Side-chain edits in a minibinder directed at the toxin RelE4

The target is the toxin RelE4 from Phyllobacteriaceae, or possibly one domain of it: MRLRYTLPALADLEGILDHIAAESPSAAKKVAKRIKVITELLQRHPEVGRLTDEDGIRRINTRPYPYLIFYEHGGDEVVIHAVRHGARDPADMQGYGGS

The starting design is a minibinder of 84 residues: FREAYRGQSDEAMRRALKRLRRKALELLKKHGGSLTEEELEADEDDEDEDDMLSFAKAVFSLSRFIARGIGFPNLEKEVLRDLQ

This is the structural model for those sequences.
């Protein structure tokens, strides 16, 4: 499938990497490489992420790193919508019916 | 999320990727990195390499990957020409 980014998602990625690089360029390199690997996986297996409560939006973590990639797929595309810090991970779901 | 993508043009994304690529190239130049095609494609664990240089190469590689995925193969060629 084709991999597409939204402009907000690209800004998220740039901001995260810049923030990490200010403290550790080596860590920022590793995170950048991990995001590439995960998004390559999504091109082949877009269904591996978990559905969120927003219609059609899935999320996948970047273990061992604390970032989540929010995306959707359809029409032979995978679209990356956001890259967010997972400190909001369980709280974002806030105990809805899947508990 | 989805609403930002709905109004997005390919040209705006191309410009954003060019900006990210330029940023990586400026970091490479600032930190004395080689810009050869061979070195930019190297899968690195070089302990002697400056950490900022290593990061800049990773950002460059990521920008090429994104450009290829969205169908901008000319951006890869433009990068190679810019390295001249």
């Amino acid at each position: 499938m084709r991999l597409r980014y939204t402009l907000p998602a690209l800004a998220d990625l740039e901001g995260i990497l810049d923030h990490i690089a200010a403290e550790s360029p080596s860590a920022a390199k590793k995170v950048a490489k991990r995001i590439k690997v995960i998004t390559e996986l999504l091109q082949r297996h877009p269904e591996v992420g978990r559905l969120t409560d927003e219609d059609g939006i899935r999320r996948i973590n970047t273990r061992p790193y604390p970032y989540l990639i929010f995306y959707e797929h359809g029409g032979d595309e995978v679209v990356i919508h956001a890259v967010r810090h997972g400190a909001r991970d369980p709280a974002d779901m806030q105990g809805y019916g899947g508990s | 999320f989805r609403e930002a993508y709905r109004g997005q043009s390919d040209e705006a994304m191309r410009r954003a990727l060019k900006r990210l690529r330029r940023k990586a190239l400026e970091l490479l130049k600032k930190h004395g990195g080689s810009l050869t095609e061979e070195e930019l494609e190297a899968d690195e664990d070089d302990e002697d390499e400056d950490d900022m240089l290593s990061f800049a190469k990773a950002v460059f590689s990521l920008s090429r990957f994104i450009a290829r995925g969205i169908g901008f193969p000319n951006l890869e060629k433009e990068v190679l020409r810019d390295l001249q």

The site is largely helical. It combines the target's nonpolar L7, L10, L13, L17, A21 and P25 with the acidic E14, D18 and E40 and the lysines K29, K33 and K36, beside a strand carrying L3, R4 and Y5. The starting binder covers this surface with helices 2 and 4, while its N-terminus and helix 1 reach a further patch around target H81.

All structures and effects are computed rather than measured, with each effect inferred by comparing predicted interfaces. Every step modifies the template, meaning the best design so far, and is judged against it. Edits always refer to the binder.

1. Y5→K/L62→K is predicted to diminish binding greatly. In the template, Y5 of helix 1 rests against target T6, V79 and H81 and hydrogen-bonds to E77, while L62 of helix 4 lies among target L13, A32 and K36. The variant cannot be placed reliably on the target. A lysine at 62 would bring charge into a mostly nonpolar niche beside another lysine, a plausible penalty, although the two edits are not separated.

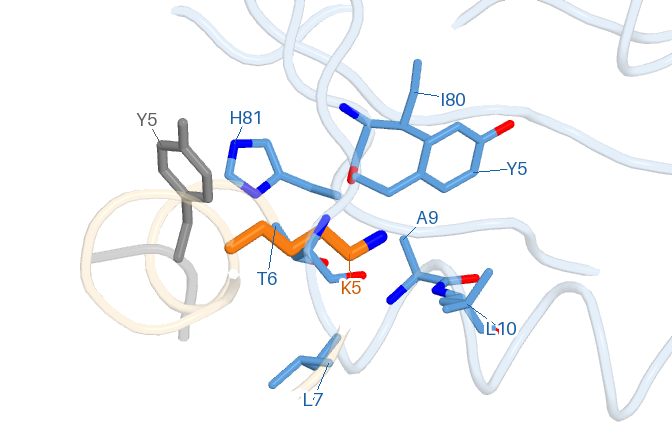
Y5→K overlaid on the template's pose near target T6, L7 and H81, with the old side chain gray, the new one orange and target residues blue. Here and below, any dashes link polar atoms that lie close in one sampled model; the discussion ignores those that don't recur across predictions.

2. E44→H leaves predicted binding essentially unchanged. Neither side chain at this loop position keeps a lasting contact with the target, which probably explains the tolerance. The starting design remains the template.

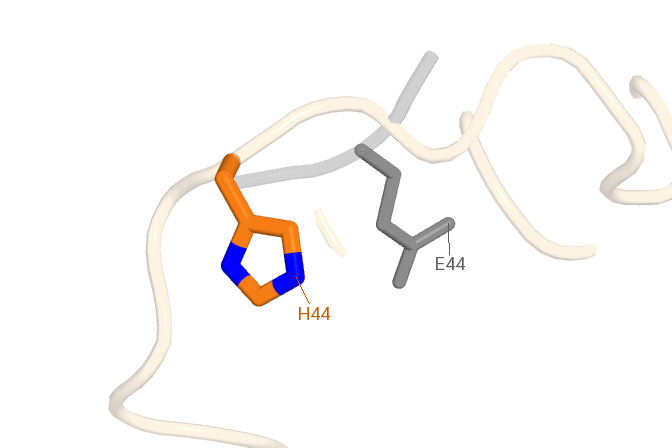
E44→H, with no target residue near enough to be shown.

3. With F55→V, the design is predicted to bind more weakly. The phenylalanine on helix 4 spans target L17, A21, P25, A28 and K29, whereas the valine variant has no dependable placement. Valine is probably too short to cover this broad patch, and its branched side chain is also less suited to a helix.

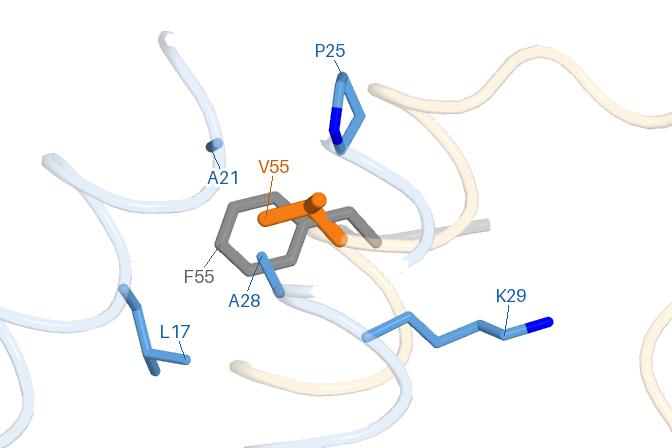
F55→V among target L17, A21, P25, A28 and K29.

4. F1→N/I70→S is predicted to boost binding, and both edits enter the template. The N-terminal phenylalanine lies against target I57, F70, H81 and A82; asparagine keeps only H81 but adds a hydrogen bond to its backbone. On helix 4, I70 leans on target R4, whereas serine merely grazes the target's L3, R4 and Y5. Binder R2, S54 and L62 also gain contacts with target H81, K29 and I35, respectively. Smaller polar residues may let the binder settle better, but neither edit can be credited alone.

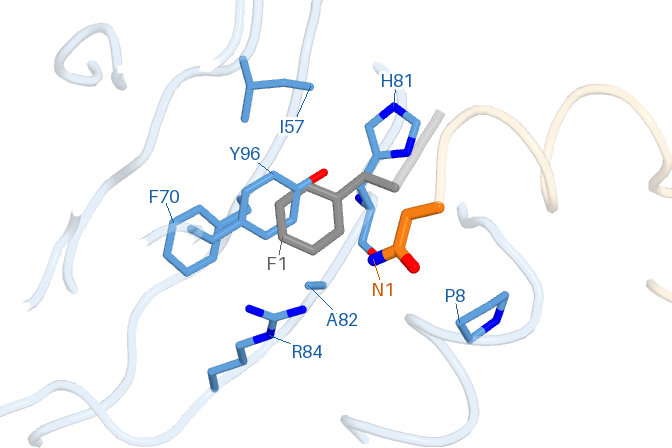
F1→N near target I57, F70, H81 and A82.

5. The Y5→N/F65→R variant is predicted to bind more weakly. Asparagine gives up the tyrosine's contacts with target T6, V79 and E77, and binder R2 loses its hold on target D55, E72 and H81. On helix 4, F65 covers target L3, K36, T39, E40 and Q43. Arginine stays against K36 and E40 and hydrogen-bonds to T39 and Q43, but leaves L3. The new polar bonds apparently do not offset the combined losses.

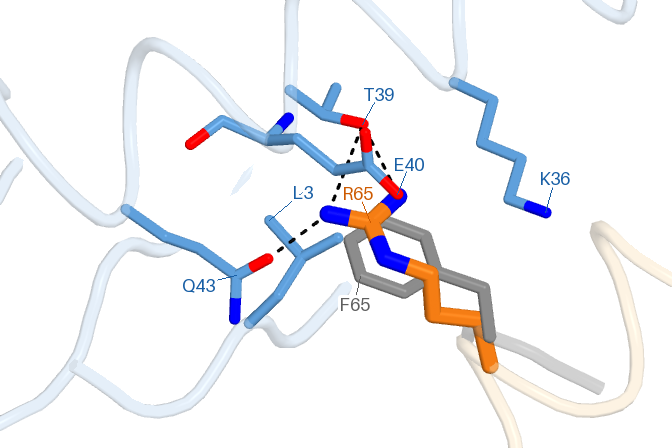
F65→R beside target L3, K36, T39, E40 and Q43.

6. V59→R makes little difference to predicted binding and is not kept. The valine on helix 4 only brushes target L17, while arginine forms salt bridges with target E14 and D18. Contacts of binder R2 with target H81 and of binder M13 with target Y5 disappear. These losses, or the cost of drawing charged groups out of water, may cancel the gain.

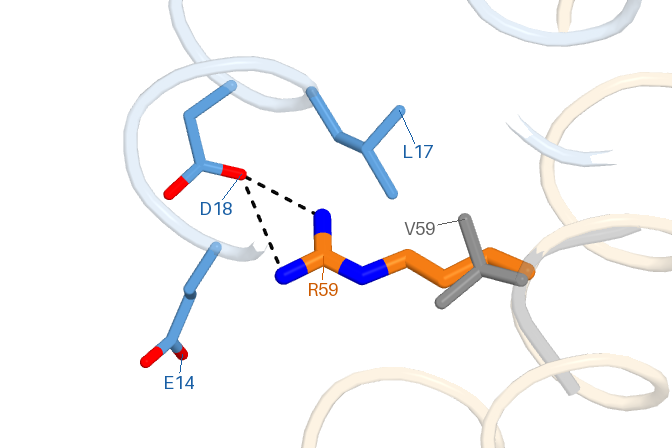
V59→R near target E14, L17 and D18.

7. With L62→I, the design is predicted to bind about as tightly as before, so the template stands. Isoleucine preserves the leucine's contacts with target L13, I35 and K36 and drops that with A32. In this template, the niche seems to accept either shape of aliphatic side chain.

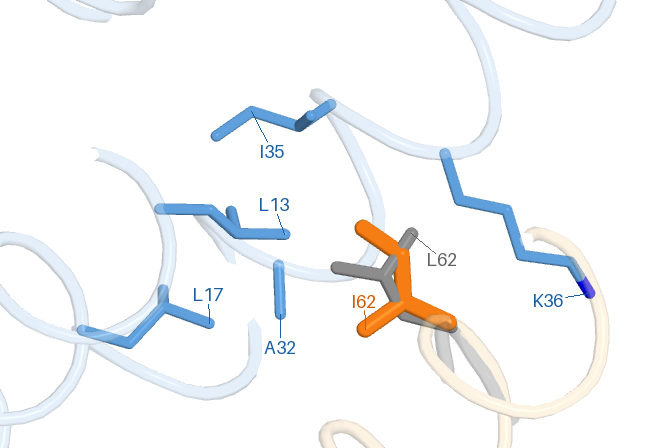
L62→I among target L13, A32, I35 and K36.

8. N1→F/S61→W is predicted to diminish binding. The restored phenylalanine touches target E54, I57, F70, H81, A82 and R84 but lacks the asparagine's hydrogen bond. On helix 4, S61 lightly touches target K36, and tryptophan finds no steady partner. Binder R2, A58 and L62 also part from target H81, K33 and I35, respectively. Either edit could be responsible, and wider contact at one position evidently does not ensure a better interface.

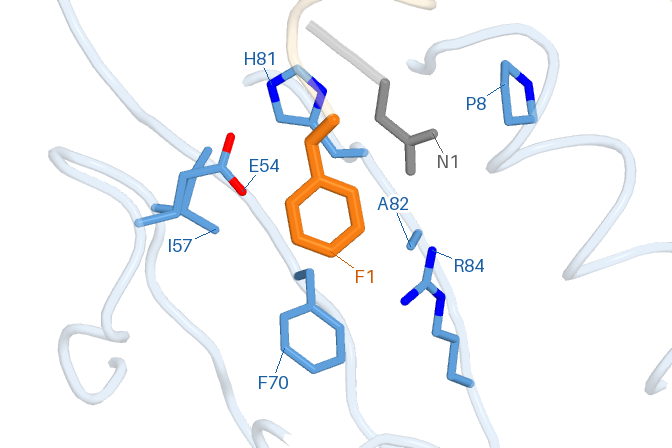
N1→F near target E54, I57, F70, H81, A82 and R84.

9. After D43→F, the design is predicted to bind far more weakly. This loop aspartate forms a salt bridge with target K36, and the variant yields no reliable pose. Phenylalanine cannot pair with the lysine's charge, and it may also disturb a loop that is otherwise strongly acidic.

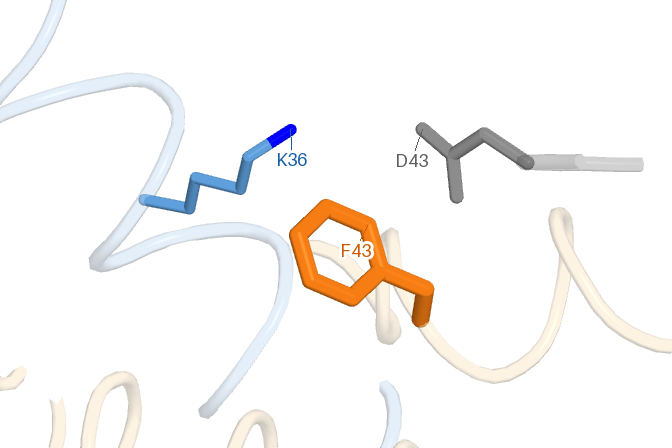
D43→F overlaid on the template's pose beside target K36.

10. R2→K/F55→Q is predicted to diminish binding sharply. In helix 1, R2 pairs with target E72, hydrogen-bonds to the backbone of D55 and touches I57 and H81, while binder F55 covers the patch around target A21 and P25. The variant's position is too uncertain for new contacts to be assigned. Loss of the aromatic ring would fit step 3, although the lysine may contribute.

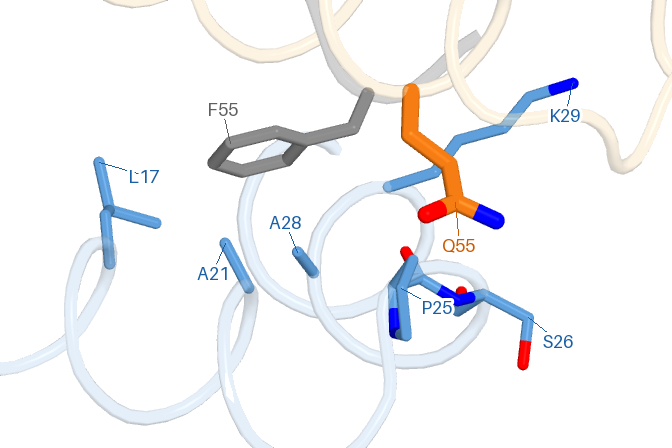
F55→Q among target L17, A21, P25, A28 and K29.

11. Predicted binding holds steady with N1→Q, and the template keeps its asparagine. Glutamine loses the hydrogen bond to the backbone of target H81 and makes no persistent contact of its own. That bond therefore seems dispensable and is unlikely to be the main reason for the gain in step 4.

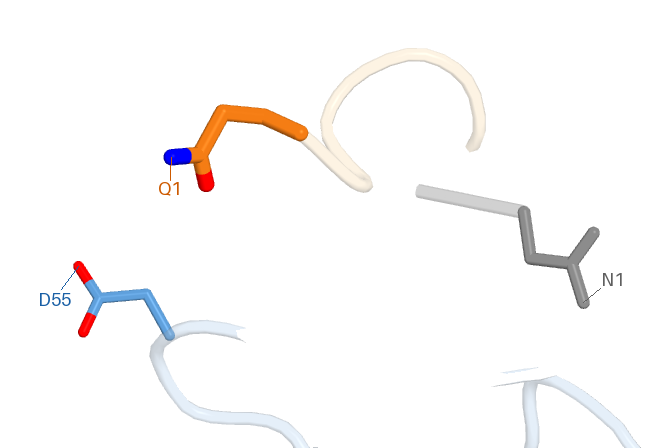
N1→Q near target D55, with the template overlaid on the variant's pose.

12. With M52→A, the design is predicted to bind far more tightly, and it becomes the template. The methionine on helix 4 touches target P25, whereas alanine has no stable contact. On helix 2, binder A12, A16 and R19 now settle against target L7, L10 and E14, respectively. Meanwhile, binder A4 leaves target P8, and hydrogen bonds from binder Y5 to target E77 and from binder Q8 to the backbone of target Y5 vanish. Removing bulk may let helix 2 seat more closely at the expense of the N-terminal region.

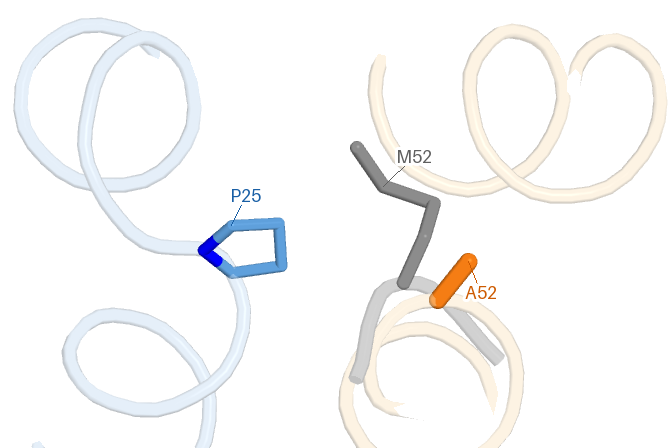
M52→A beside target P25.

13. F65→D/G69→N is predicted to diminish binding severely. Aspartate trades the ring's broad coverage of target L3, K36, T39, E40 and Q43 for a salt bridge to K36, and it sits near the like charge of E40. Further along helix 4, G69 only skims target L3 and R4, while asparagine rests on L3 and makes a backbone hydrogen bond to target R2. Binder S61 gains a hydrogen bond to target K36. Lost packing and repulsion at 65 are likely causes, though that edit is not isolated.

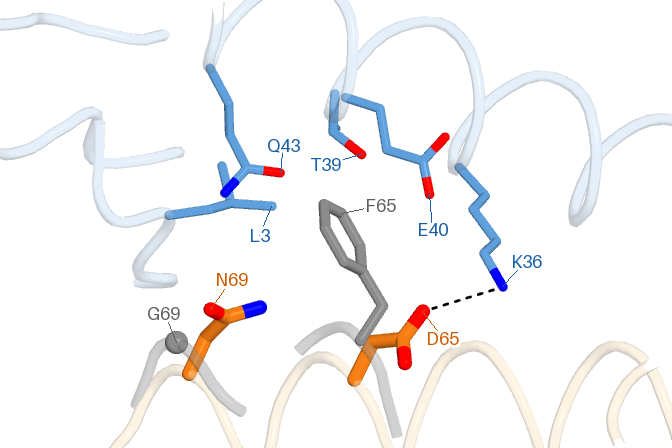
F65→D/G69→N near target L3, K36, T39, E40 and Q43.

14. The A12→E/L62→I variant is predicted to bind much more weakly. Glutamate, like alanine, touches target L7, and binder position 62 shifts from target A32 and K36 to L13, I35 and K36. Binder A16, R19 and L20 lose packing against target L10, E14 and L13, respectively, while binder Q8 gains contacts with target Y5, T6 and L7. Step 7 points suspicion toward the glutamate, although isoleucine was tolerated there in a different template.

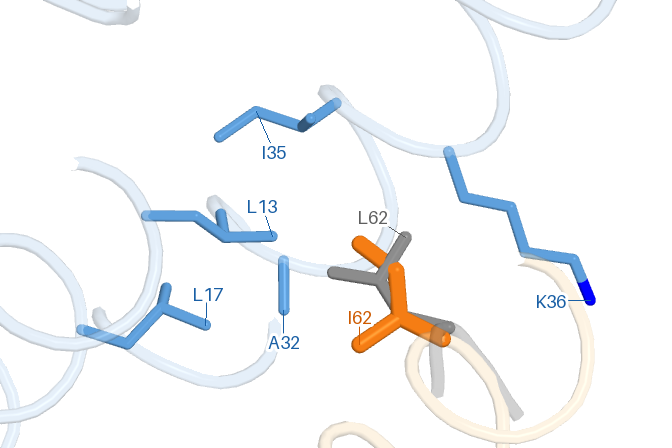
L62→I near target L13, L17, A32, I35 and K36.

15. L20→H/D45→N is predicted to diminish binding greatly. On helix 2, L20 lies against target L13 and E14, and histidine retains only E14. In the loop, D45 forms salt bridges with target K29 and K33, whereas neutral asparagine scarcely reaches K33. The helix 2 contacts gained in step 12 also disappear as N-terminal hydrogen bonds return. Both nonpolar contact and charge pairing suffer, and their shares cannot be separated.

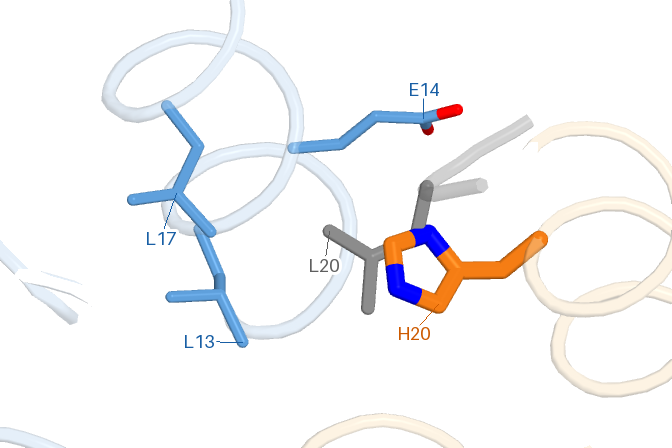
L20→H beside target L13, E14 and L17.

16. V59→R, now in the template carrying A52, is predicted to diminish binding sharply. Valine has no lasting contact here, and arginine again pairs with target E14 and D18. However, the helix 2 packing gained in step 12 is lost, while binder Y5 and Q8 recover hydrogen bonds. The arginine may prevent the closer seating of helix 2. That would explain its neutrality in step 6, where the template has no such seating to lose.

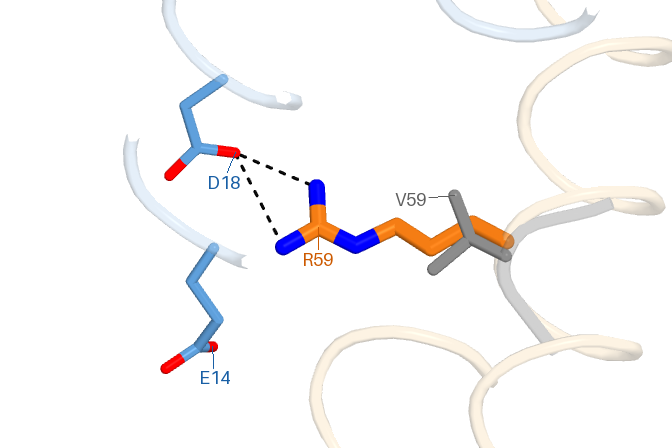
V59→R beside target E14 and D18.

17. With A12→E alone, the design is predicted to bind far more weakly. Both side chains touch target L7. In the loop, binder D43 gains a salt bridge to target K36, while binder D45 loses its bridge to target K29. These contacts do not readily explain so large an effect, though a charge pressed against leucine may be costly. The edit could by itself account for the result of step 14.

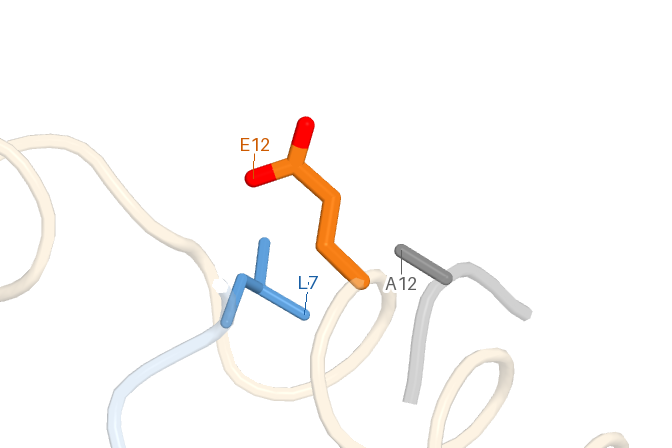
A12→E beside target L7.

The best design is the template from step 12, which carries F1→N/M52→A/I70→S: NREAYRGQSDEAMRRALKRLRRKALELLKKHGGSLTEEELEADEDDEDEDDALSFAKAVFSLSRFIARGSGFPNLEKEVLRDLQ

It is predicted to bind far more tightly than the starting design, and its interface is modelled with confidence.

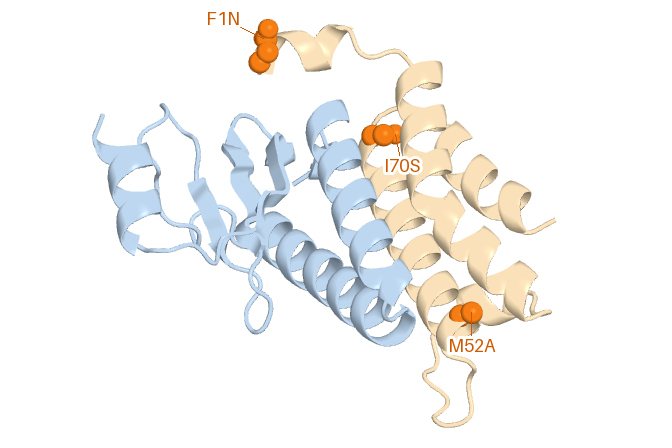
The final complex, with the target pale blue, the binder pale orange and the side chains changed by F1→N/M52→A/I70→S as orange spheres.

The predictions favor an interface carried by binder helices 2 and 4, with little reliance on the N-terminal region. On helix 2, small A12 and A16 and the larger nonpolar M13, L17 and L20 cover the target's L7, L10 and L13, while binder R19 pairs with target E14. On helix 4, an aromatic ring at 55 suits the patch around target A21 and P25, and an aliphatic residue at 62 suits the niche by target A32 and K36. Phenylalanine at 65 also appears preferred, on the evidence of paired edits. Binder S54 and A58 lie against target K29, and binder I66 against target Y5 and L10. The loop is best kept acidic at 43 and 45, near the target's lysines, and alanine is strongly favored over methionine at 52.

The predictions disfavor glutamate at binder position 12, loss of the ring at 55, phenylalanine at 43, and arginine at 59 once A52 is present. Less directly, they argue against lysine at 62, charge at 65 and histidine at 20. Overall, they favor close nonpolar seating of the two helices over added salt bridges or hydrogen bonds that come at its expense.